Client: What is the target, and where does the binder sit?

Consultant: It is a DUF371 domain-containing protein from a Nitrososphaerales archaeon. The site combines a helical stretch, a strand near the N-terminus and neighboring loops.

Client: Here is the target sequence: MKVLDTIDFFGHHLIKATHKTTLEVTKEEGLSPRGDCIIGVRANKSCWDLDSRLKMLMANEIPVRNTIQVNDLSFNINAMGNPSLMLTDKRDVVIRKSDYICPRTLAIRSNKAAIDMPRLMILMLKRNDAKGIMSISVDQNLKPSSPIKGTNMQPHTS

And here is the starting minibinder, 64 residues long: MGQRFTREADLAAYVREQARELMREGIGTDEIELRLYAELKPRTDFGLLTLAEIIQSVVKEAQQ

A model of the two together, with the target as the first chain:
């Protein structure tokens, strides 16, 4: 696994991290109505700011790993890229268990969401001066996929 | 029809030429990279990360 980008963020006393299907970091200083998915605020990067290699790779149906680290604790999230990902939002980064894609979506079909983070880690993040890092990693040996065409009856389109 | 790229130097030269052309048309670097990645992905034997790194590096140099 190779780390392609990192996002630094801070805790906030109102972080709940109870959302069952999403996990979010945001550049915003305060929590929004979507606050139960937010695990970090004052992030230094949004989807817009991510490394262009990551943006290129996430345009494929490939595995991606997100690792959240707070002090000596870490939490791994496995999810997928998708050709429809936009990565254009200028405030937020959202990881989703579902297939829903909008400009804020970094990855879909996640195996974890905010509720799955260890409660000790969330307790640490309830301090406004707590620091966290999200690392975004891919397999460095990813190959171009070759579609299987032996049984496909649809004609090719240009 | 586009040729298949098997050598990094040939790929880099192609990316450089195409990127400069698109920059002259006023297209931003993020869009240039995504367009070239989509075009070149089926035309190379390189791994996806290697392709992305070559495109990023060459487009960054051409921006200078």
């Amino acid at each position: 696994m190779k780390v392609l980008d990192t996002i630094d963020f801070f805790g906030h006393h109102l972080i709940k991290a109870t959302h069952k299907t999403t996990l979010e970091v945001t550049k915003e200083e305060g929590l929004s109505p979507r606050g139960d998915c937010i695990i970090g605020v004052r992030a230094n990067k949004s989807c817009w700011d991510l490394d262009s290699r990551l943006k290129m790779l996430m345009a494929n149906e490939i595995p991606v790993r997100n690792t959240i680290q707070v002090n000596d604790l870490s939490f791994n999230i496995n999810a997928m890229g998708n050709p429809s990902l936009m990565l254009t939002d200028k405030r937020d980064v959202v990881i989703r268990k579902s297939d829903y894609i909008c400009p804020r979506t970094l990855a879909i079909r996640s195996n974890k969401a905010a509720i799955d983070m260890p409660r000790l880690m969330i307790l640490m993040l309830k301090r406004n001066d707590a620091k966290g890092i999200m690392s975004i990693s891919v397999d460095q040996n990813l190959k171009p996929s070759s579609p299987i065409k032996g049984t496909n009856m649809q004609p090719h389109t240009s | 029809m586009g040729q298949r790229f098997t050598r990094e130097a040939d790929l880099a030269a192609y990316v450089r030429e195409q990127a400069r052309e698109l920059m002259r048309e006023g297209i931003g670097t993020d869009e240039i990279e995504l367009r070239l990645y989509a075009e070149l992905k089926p035309r190379t034997d390189f791994g996806l990360l290697t392709l992305a790194e070559i495109i990023q590096s060459v487009v960054k140099e051409a921006q200078q």

Consultant: Every structure and binding effect we discuss is a computational prediction, not a measurement.

Client: The first trial is G47E. The binder's Gly47, in a loop, only grazes target Leu142 and Lys143. Is the change expected to increase affinity?

Consultant: Yes, an increase is expected. Glu47 rests against target Asn141 and Lys143, probably supplying contact surface that glycine lacks. Its negative charge may also suit the lysine, though no salt bridge is modelled. G47E joins the working design, the best so far and the base for each new change.

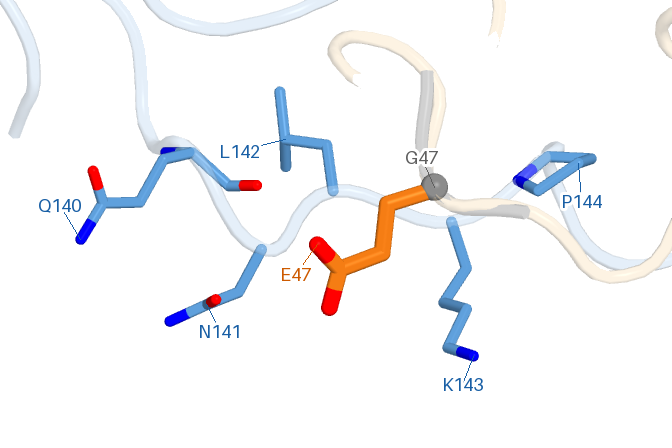
G47E, with the old residue gray, the new side chain orange and target residues, including Asn141, Leu142 and Lys143, blue. These views use one predicted model apiece and draw its polar contacts as dashes; a bond that most other predictions lack is treated as absent in the text.

Client: The binder's Leu51, in helix 3, has no stable target contact. Can you tell me how binding shifts, if at all, with L51V?

Consultant: It is predicted to shift downward. Val51 makes no stable contact either, so the interface doesn't explain it. Valine's lower preference for helices may matter. Leu51 stays.

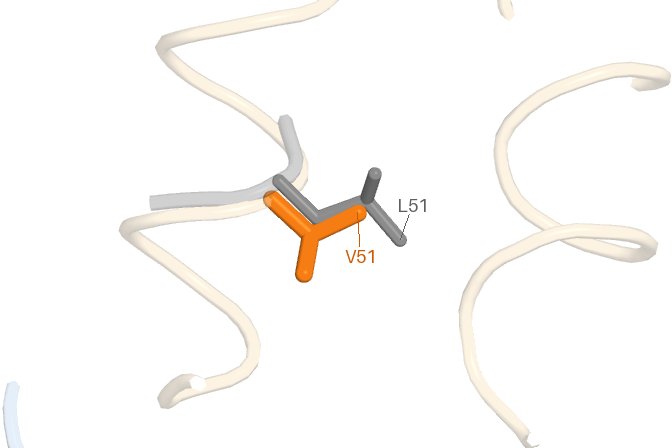
L51V, with no target residue near enough to draw.

Client: In what direction, if any, would R4Y move binding? The binder's Arg4 sits in a loop with no lasting hold on the target.

Consultant: Downward, by prediction, so Arg4 remains. Tyr4 brushes target Pro147 and His156, but such faint contacts don't account for the decline.

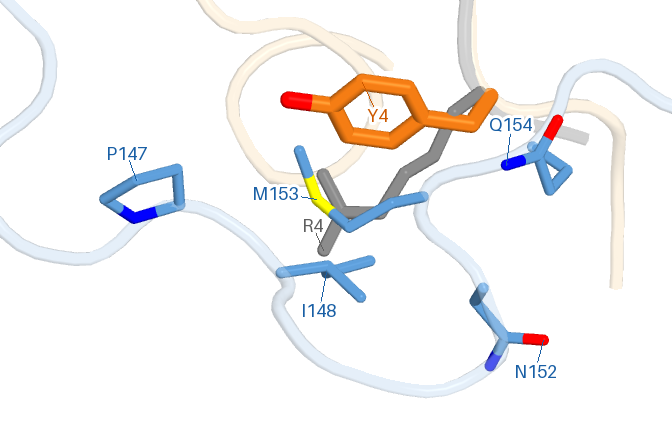
R4Y, with the old binder overlaid on the new pose, near target Pro147, Ile148 and Met153.

Client: The binder's Ala62, late in helix 3, lacks steady target contact. Does A62L make this a weaker binder?

Consultant: No, predicted binding is about the same. Leu62 doesn't engage the target either, so its extra bulk probably has little to act on. The change is not adopted here.

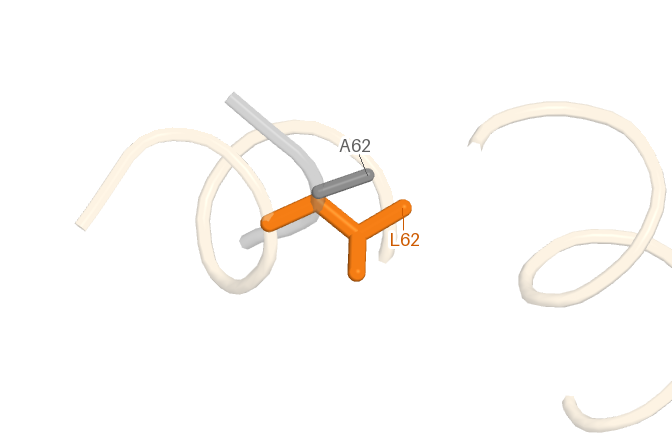
A62L, with no target residue within drawing range.

Client: The binder's Glu33, in helix 2, hydrogen-bonds to target Ser52 and lies against target Met56. Does E33Q do anything to binding at all?

Consultant: Yes, it greatly weakens predicted binding, and the binder can no longer be placed reliably. Glutamine is similar in size but neutral, which suggests that the carboxylate matters, perhaps as a stronger hydrogen-bond acceptor for the serine. Glu33 is kept.

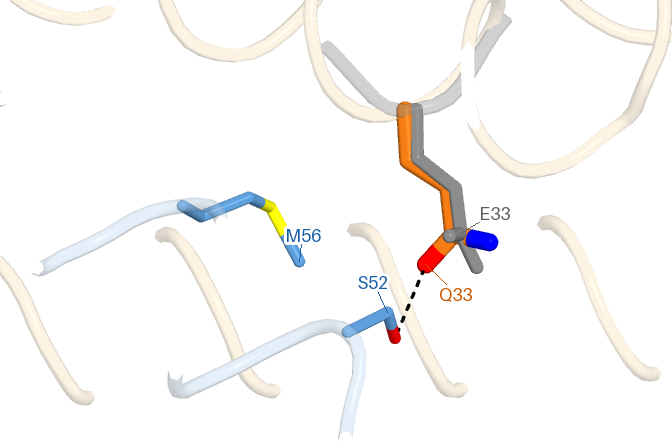
E33Q beside target Ser52 and Met56.

Client: The binder's loop residue Asp45 has a backbone hydrogen bond with target Lys143. Determine whether binding rises after D45M.

Consultant: No, computed binding falls sharply, with no dependable pose. Aspartate often stabilizes turns ahead of helices, so methionine may disturb the loop shape behind that bond. Asp45 stays.

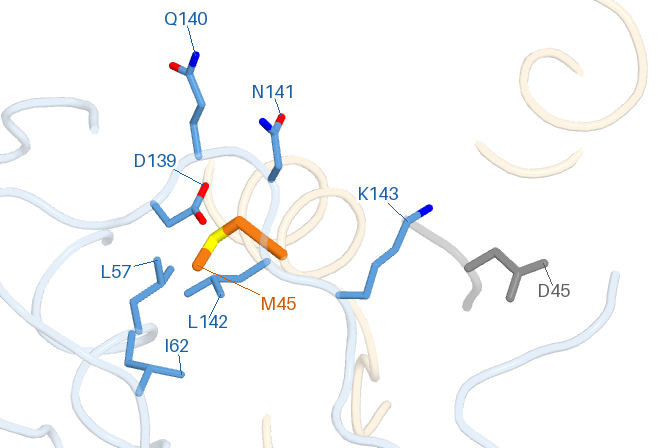
D45M overlaid on the earlier pose, with target residues including Asn141, Leu142 and Lys143.

Client: Next door, the binder's Phe46 just skims target Pro144. Is F46R expected to increase affinity?

Consultant: No; a large decrease is expected, and the binding arrangement becomes uncertain. So light a contact hardly explains that. The ring may support the binder's own structure in a way that charged arginine cannot. Phe46 is retained.

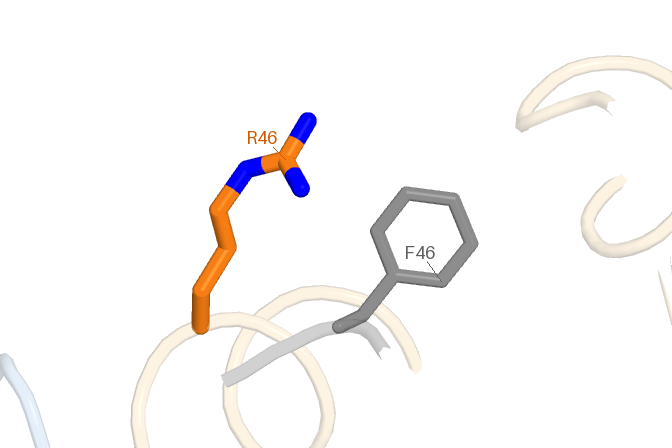
F46R overlaid on the earlier pose, with no target residue close enough to show.

Client: Back to the binder's Arg4, which has no steady partner on the target. How does binding shift, if at all, with R4L?

Consultant: It shifts downward in the prediction, and Leu4 finds no steady partner either. Since tyrosine also does worse, arginine's charge or polarity may help indirectly. The working design keeps it.

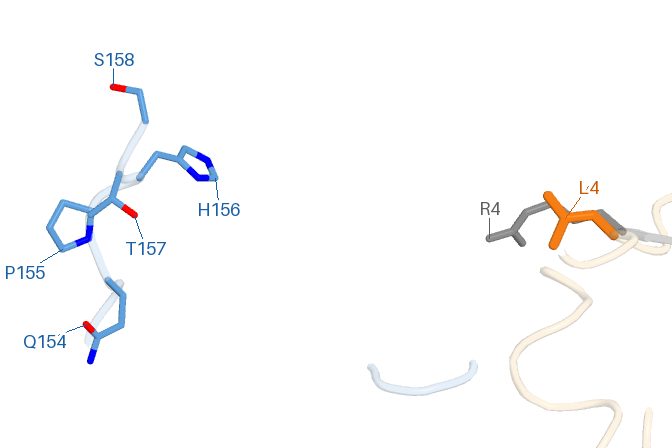
R4L near target Gln154, Pro155 and His156.

Client: Now E33P+R43L+I55V. The binder's Glu33 meets target Ser52 and Met56, its loop residue Arg43 has no stable contact, and its Ile55, in helix 3, leans on that same methionine. Which way, if any, would binding move?

Consultant: Steeply downward, the prediction says, leaving no trustworthy pose, so none is kept. Proline removes the carboxylate and can disrupt helix 2, making it a plausible cause, but this trial cannot separate the changes.

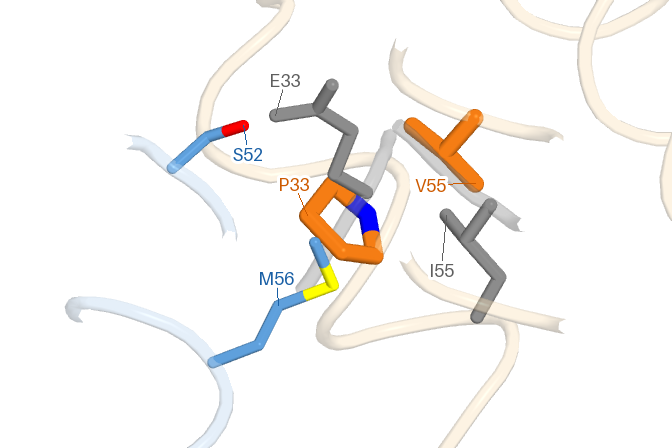
E33P+I55V overlaid on the earlier pose, beside target Ser52 and Met56.

Client: Does G28P+L34M+A62L make this a weaker binder? The binder's Leu34, in helix 2, touches target Met56, while its loop residue Gly28 and its Ala62 have no regular target contact.

Consultant: No, a much stronger one is predicted, and all three enter the working design. Met34 still touches target Met56, Pro28 and Leu62 make no regular contact, and the salt bridge from binder Asp30 to target Lys55 disappears. Flexible methionine may fit more snugly, or proline may stiffen the loop. A62L alone looks neutral in its earlier trial, but no single change can take the credit.

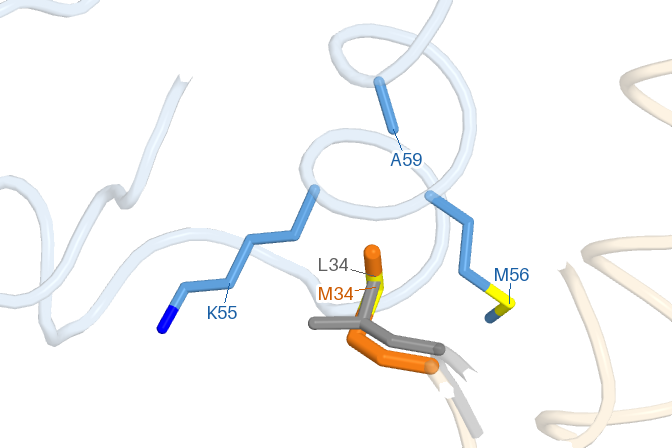
L34M beside target Lys55, Met56 and Ala59.

Client: Consider M34D+E47Y+A52V. Binder Met34 contacts target Met56, and binder Glu47 now lies along target Asn141, Leu142 and Lys143. Binder Ala52, in helix 3, nestles against target Arg53 and Met56. Does the combination do anything to binding?

Consultant: Yes, it is expected to weaken it severely, and no convincing complex emerges. Aspartate brings charge to a hydrophobic contact, tyrosine replaces a favorable glutamate, and valine may crowd a tight spot. Any could contribute, and all are discarded.

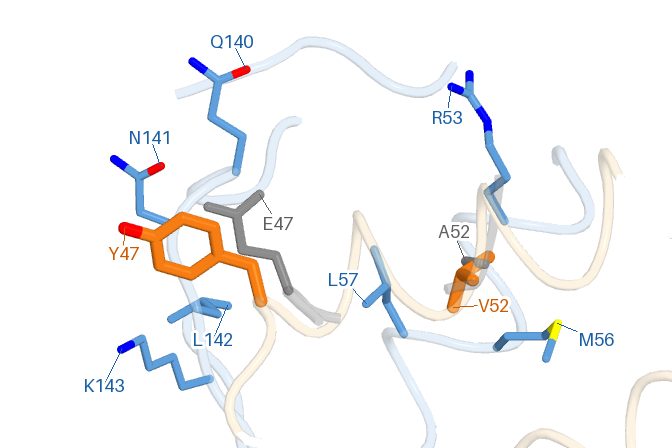
E47Y+A52V, with target residues including Arg53, Met56, Asn141 and Lys143.

Client: Take A52D alone, replacing that binder alanine against target Arg53 and Met56. Does binding rise?

Consultant: No, predicted binding falls a long way, with no reliable placement. Despite the nearby arginine, this spot probably lacks room for aspartate or buries its charge at too high a cost. Ala52 stays.

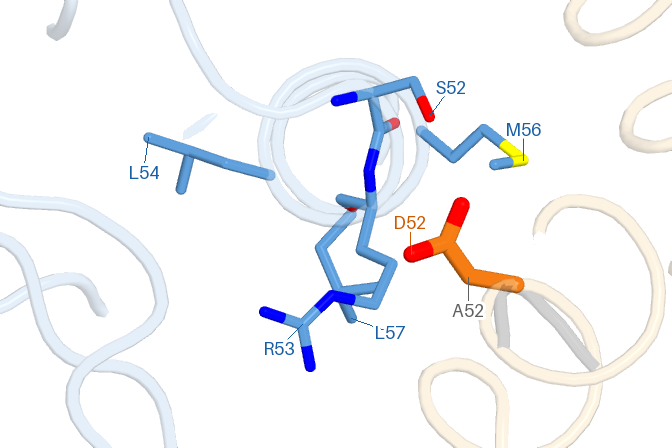
A52D overlaid on the earlier pose, near target Arg53, Met56 and Leu57.

Client: The binder's Leu49, in helix 3, sits against target Leu4 and Gln140. Is L49Y expected to increase affinity?

Consultant: No; a decrease is expected. Tyr49 keeps those partners, reaches target Lys2 and hydrogen-bonds to target Arg53. However, binder Leu48 loses its contact with target Leu57, and binder Glu53 loses its salt bridge with target Lys2. The larger ring seems to gain contacts at its neighbors' expense, so Leu49 remains.

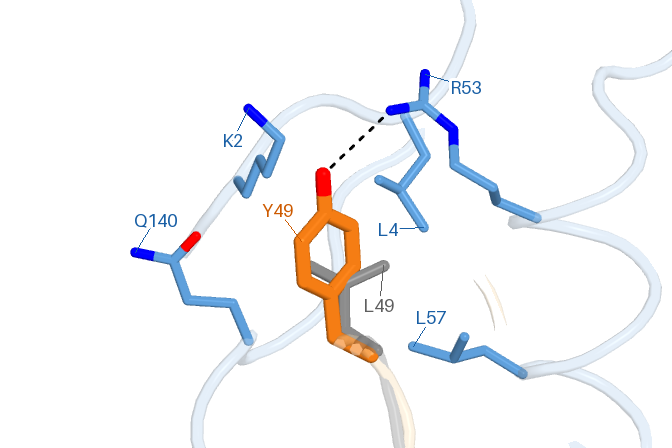
L49Y among target Lys2, Leu4, Arg53, Leu57 and Gln140.

Client: How does binding shift with L48A+L49V+I55S, all in helix 3? Binder Leu48 touches target Leu57, Leu142, Lys143 and Pro144, and its backbone hydrogen-bonds to that of Leu142. Binder Leu49 meets target Leu4 and Gln140, and binder Ile55 meets target Met56.

Consultant: It shifts far downward in the prediction, and the pose is unresolved. Shrinking these side chains probably strips away much of the hydrophobic packing, though each one's share is unknown. None is carried forward.

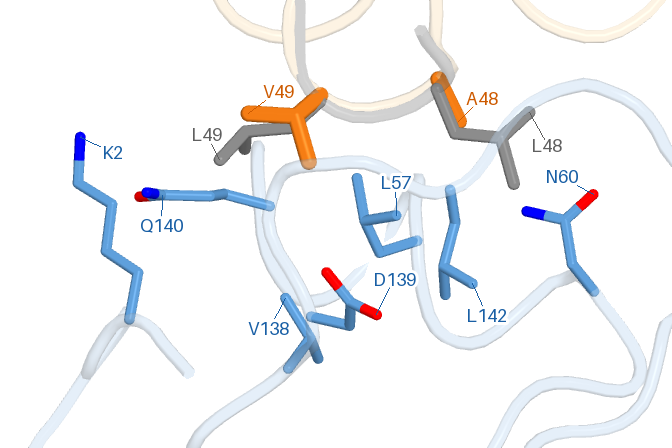
L48A+L49V overlaid on the earlier pose, near target Leu57, Gln140 and Leu142.

Client: In what direction would K41E+L48F+E53I move binding? Binder Lys41, in helix 2, hydrogen-bonds to target Asn60 and touches target Pro144. Binder Leu48 sits between target Leu57 and the Leu142 loop, and binder Glu53, in helix 3, forms salt bridges with target Lys2 and Arg53.

Consultant: Strongly downward, as modelled, with no clear docking position. The charge reversal may cost a hydrogen bond, phenylalanine may be too bulky, and isoleucine cannot form salt bridges. These effects can't be untangled, and the working design stands.

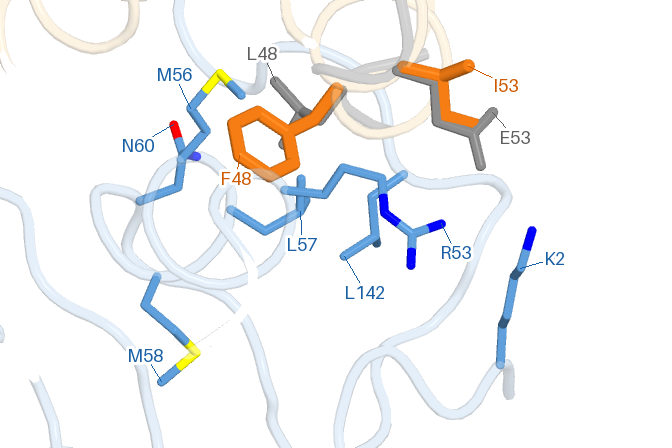
L48F+E53I overlaid on the earlier pose, near target Lys2, Arg53, Leu57 and Leu142.

Client: The binder's Tyr37, in helix 2, lies against target Met56 and hydrogen-bonds to target Asn60. Does Y37E make it a weaker binder?

Consultant: Yes, far weaker by prediction, with no credible bound arrangement. Glutamate probably cannot replace a ring that covers methionine while presenting a hydroxyl to a polar neighbor. Tyr37 stays.

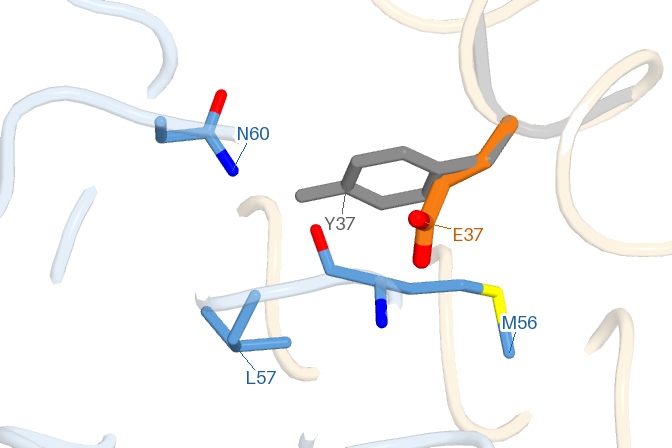
Y37E overlaid on the earlier pose, beside target Met56, Leu57 and Asn60.

Client: Which design comes out best overall?

Consultant: The one carrying G28P+L34M+G47E+A62L, which has a confidently modelled interface and is predicted to bind far better than the start: MGQRFTREADLAAYVREQARELMREGIPTDEIEMRLYAELKPRTDFELLTLAEIIQSVVKELQQ

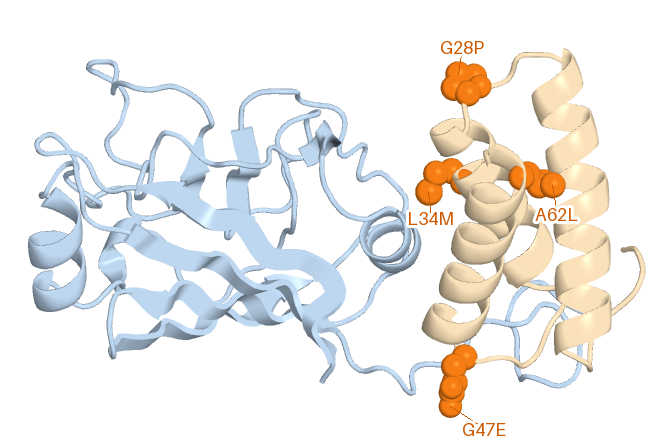
The whole final complex, with the target pale blue, the binder pale orange and side chains that differ from the start as orange spheres.

Client: So what does this target want from a binder?

Consultant: The predictions favor a hydrophobic center with polar edges. Target Met56 is surrounded by the binder's flexible Met34, aromatic Tyr37, small Ala52 and branched Ile55. Leucines suit binder positions 48 and 49, reaching target Leu57, Leu142 and Leu4.

At the edges, they favor binder Glu33 for target Ser52, binder Lys41 for target Asn60, and binder Glu47 along the target's Lys143 loop. Binder Glu53 pairs with target Lys2 and Arg53, while binder Gln56 hydrogen-bonds to target Asp51, Ser52 and Arg53. Several of these preferences rest on modelled contacts or combined changes only.

The predictions argue against acidic residues at binder positions 37 and 52, neutralizing Glu33, enlarging Leu49 to tyrosine, or trimming the hydrophobic side chains together. They also favor keeping the binder's Arg4, Asp45, Phe46 and Leu51, even though these have little or no direct contact with the target.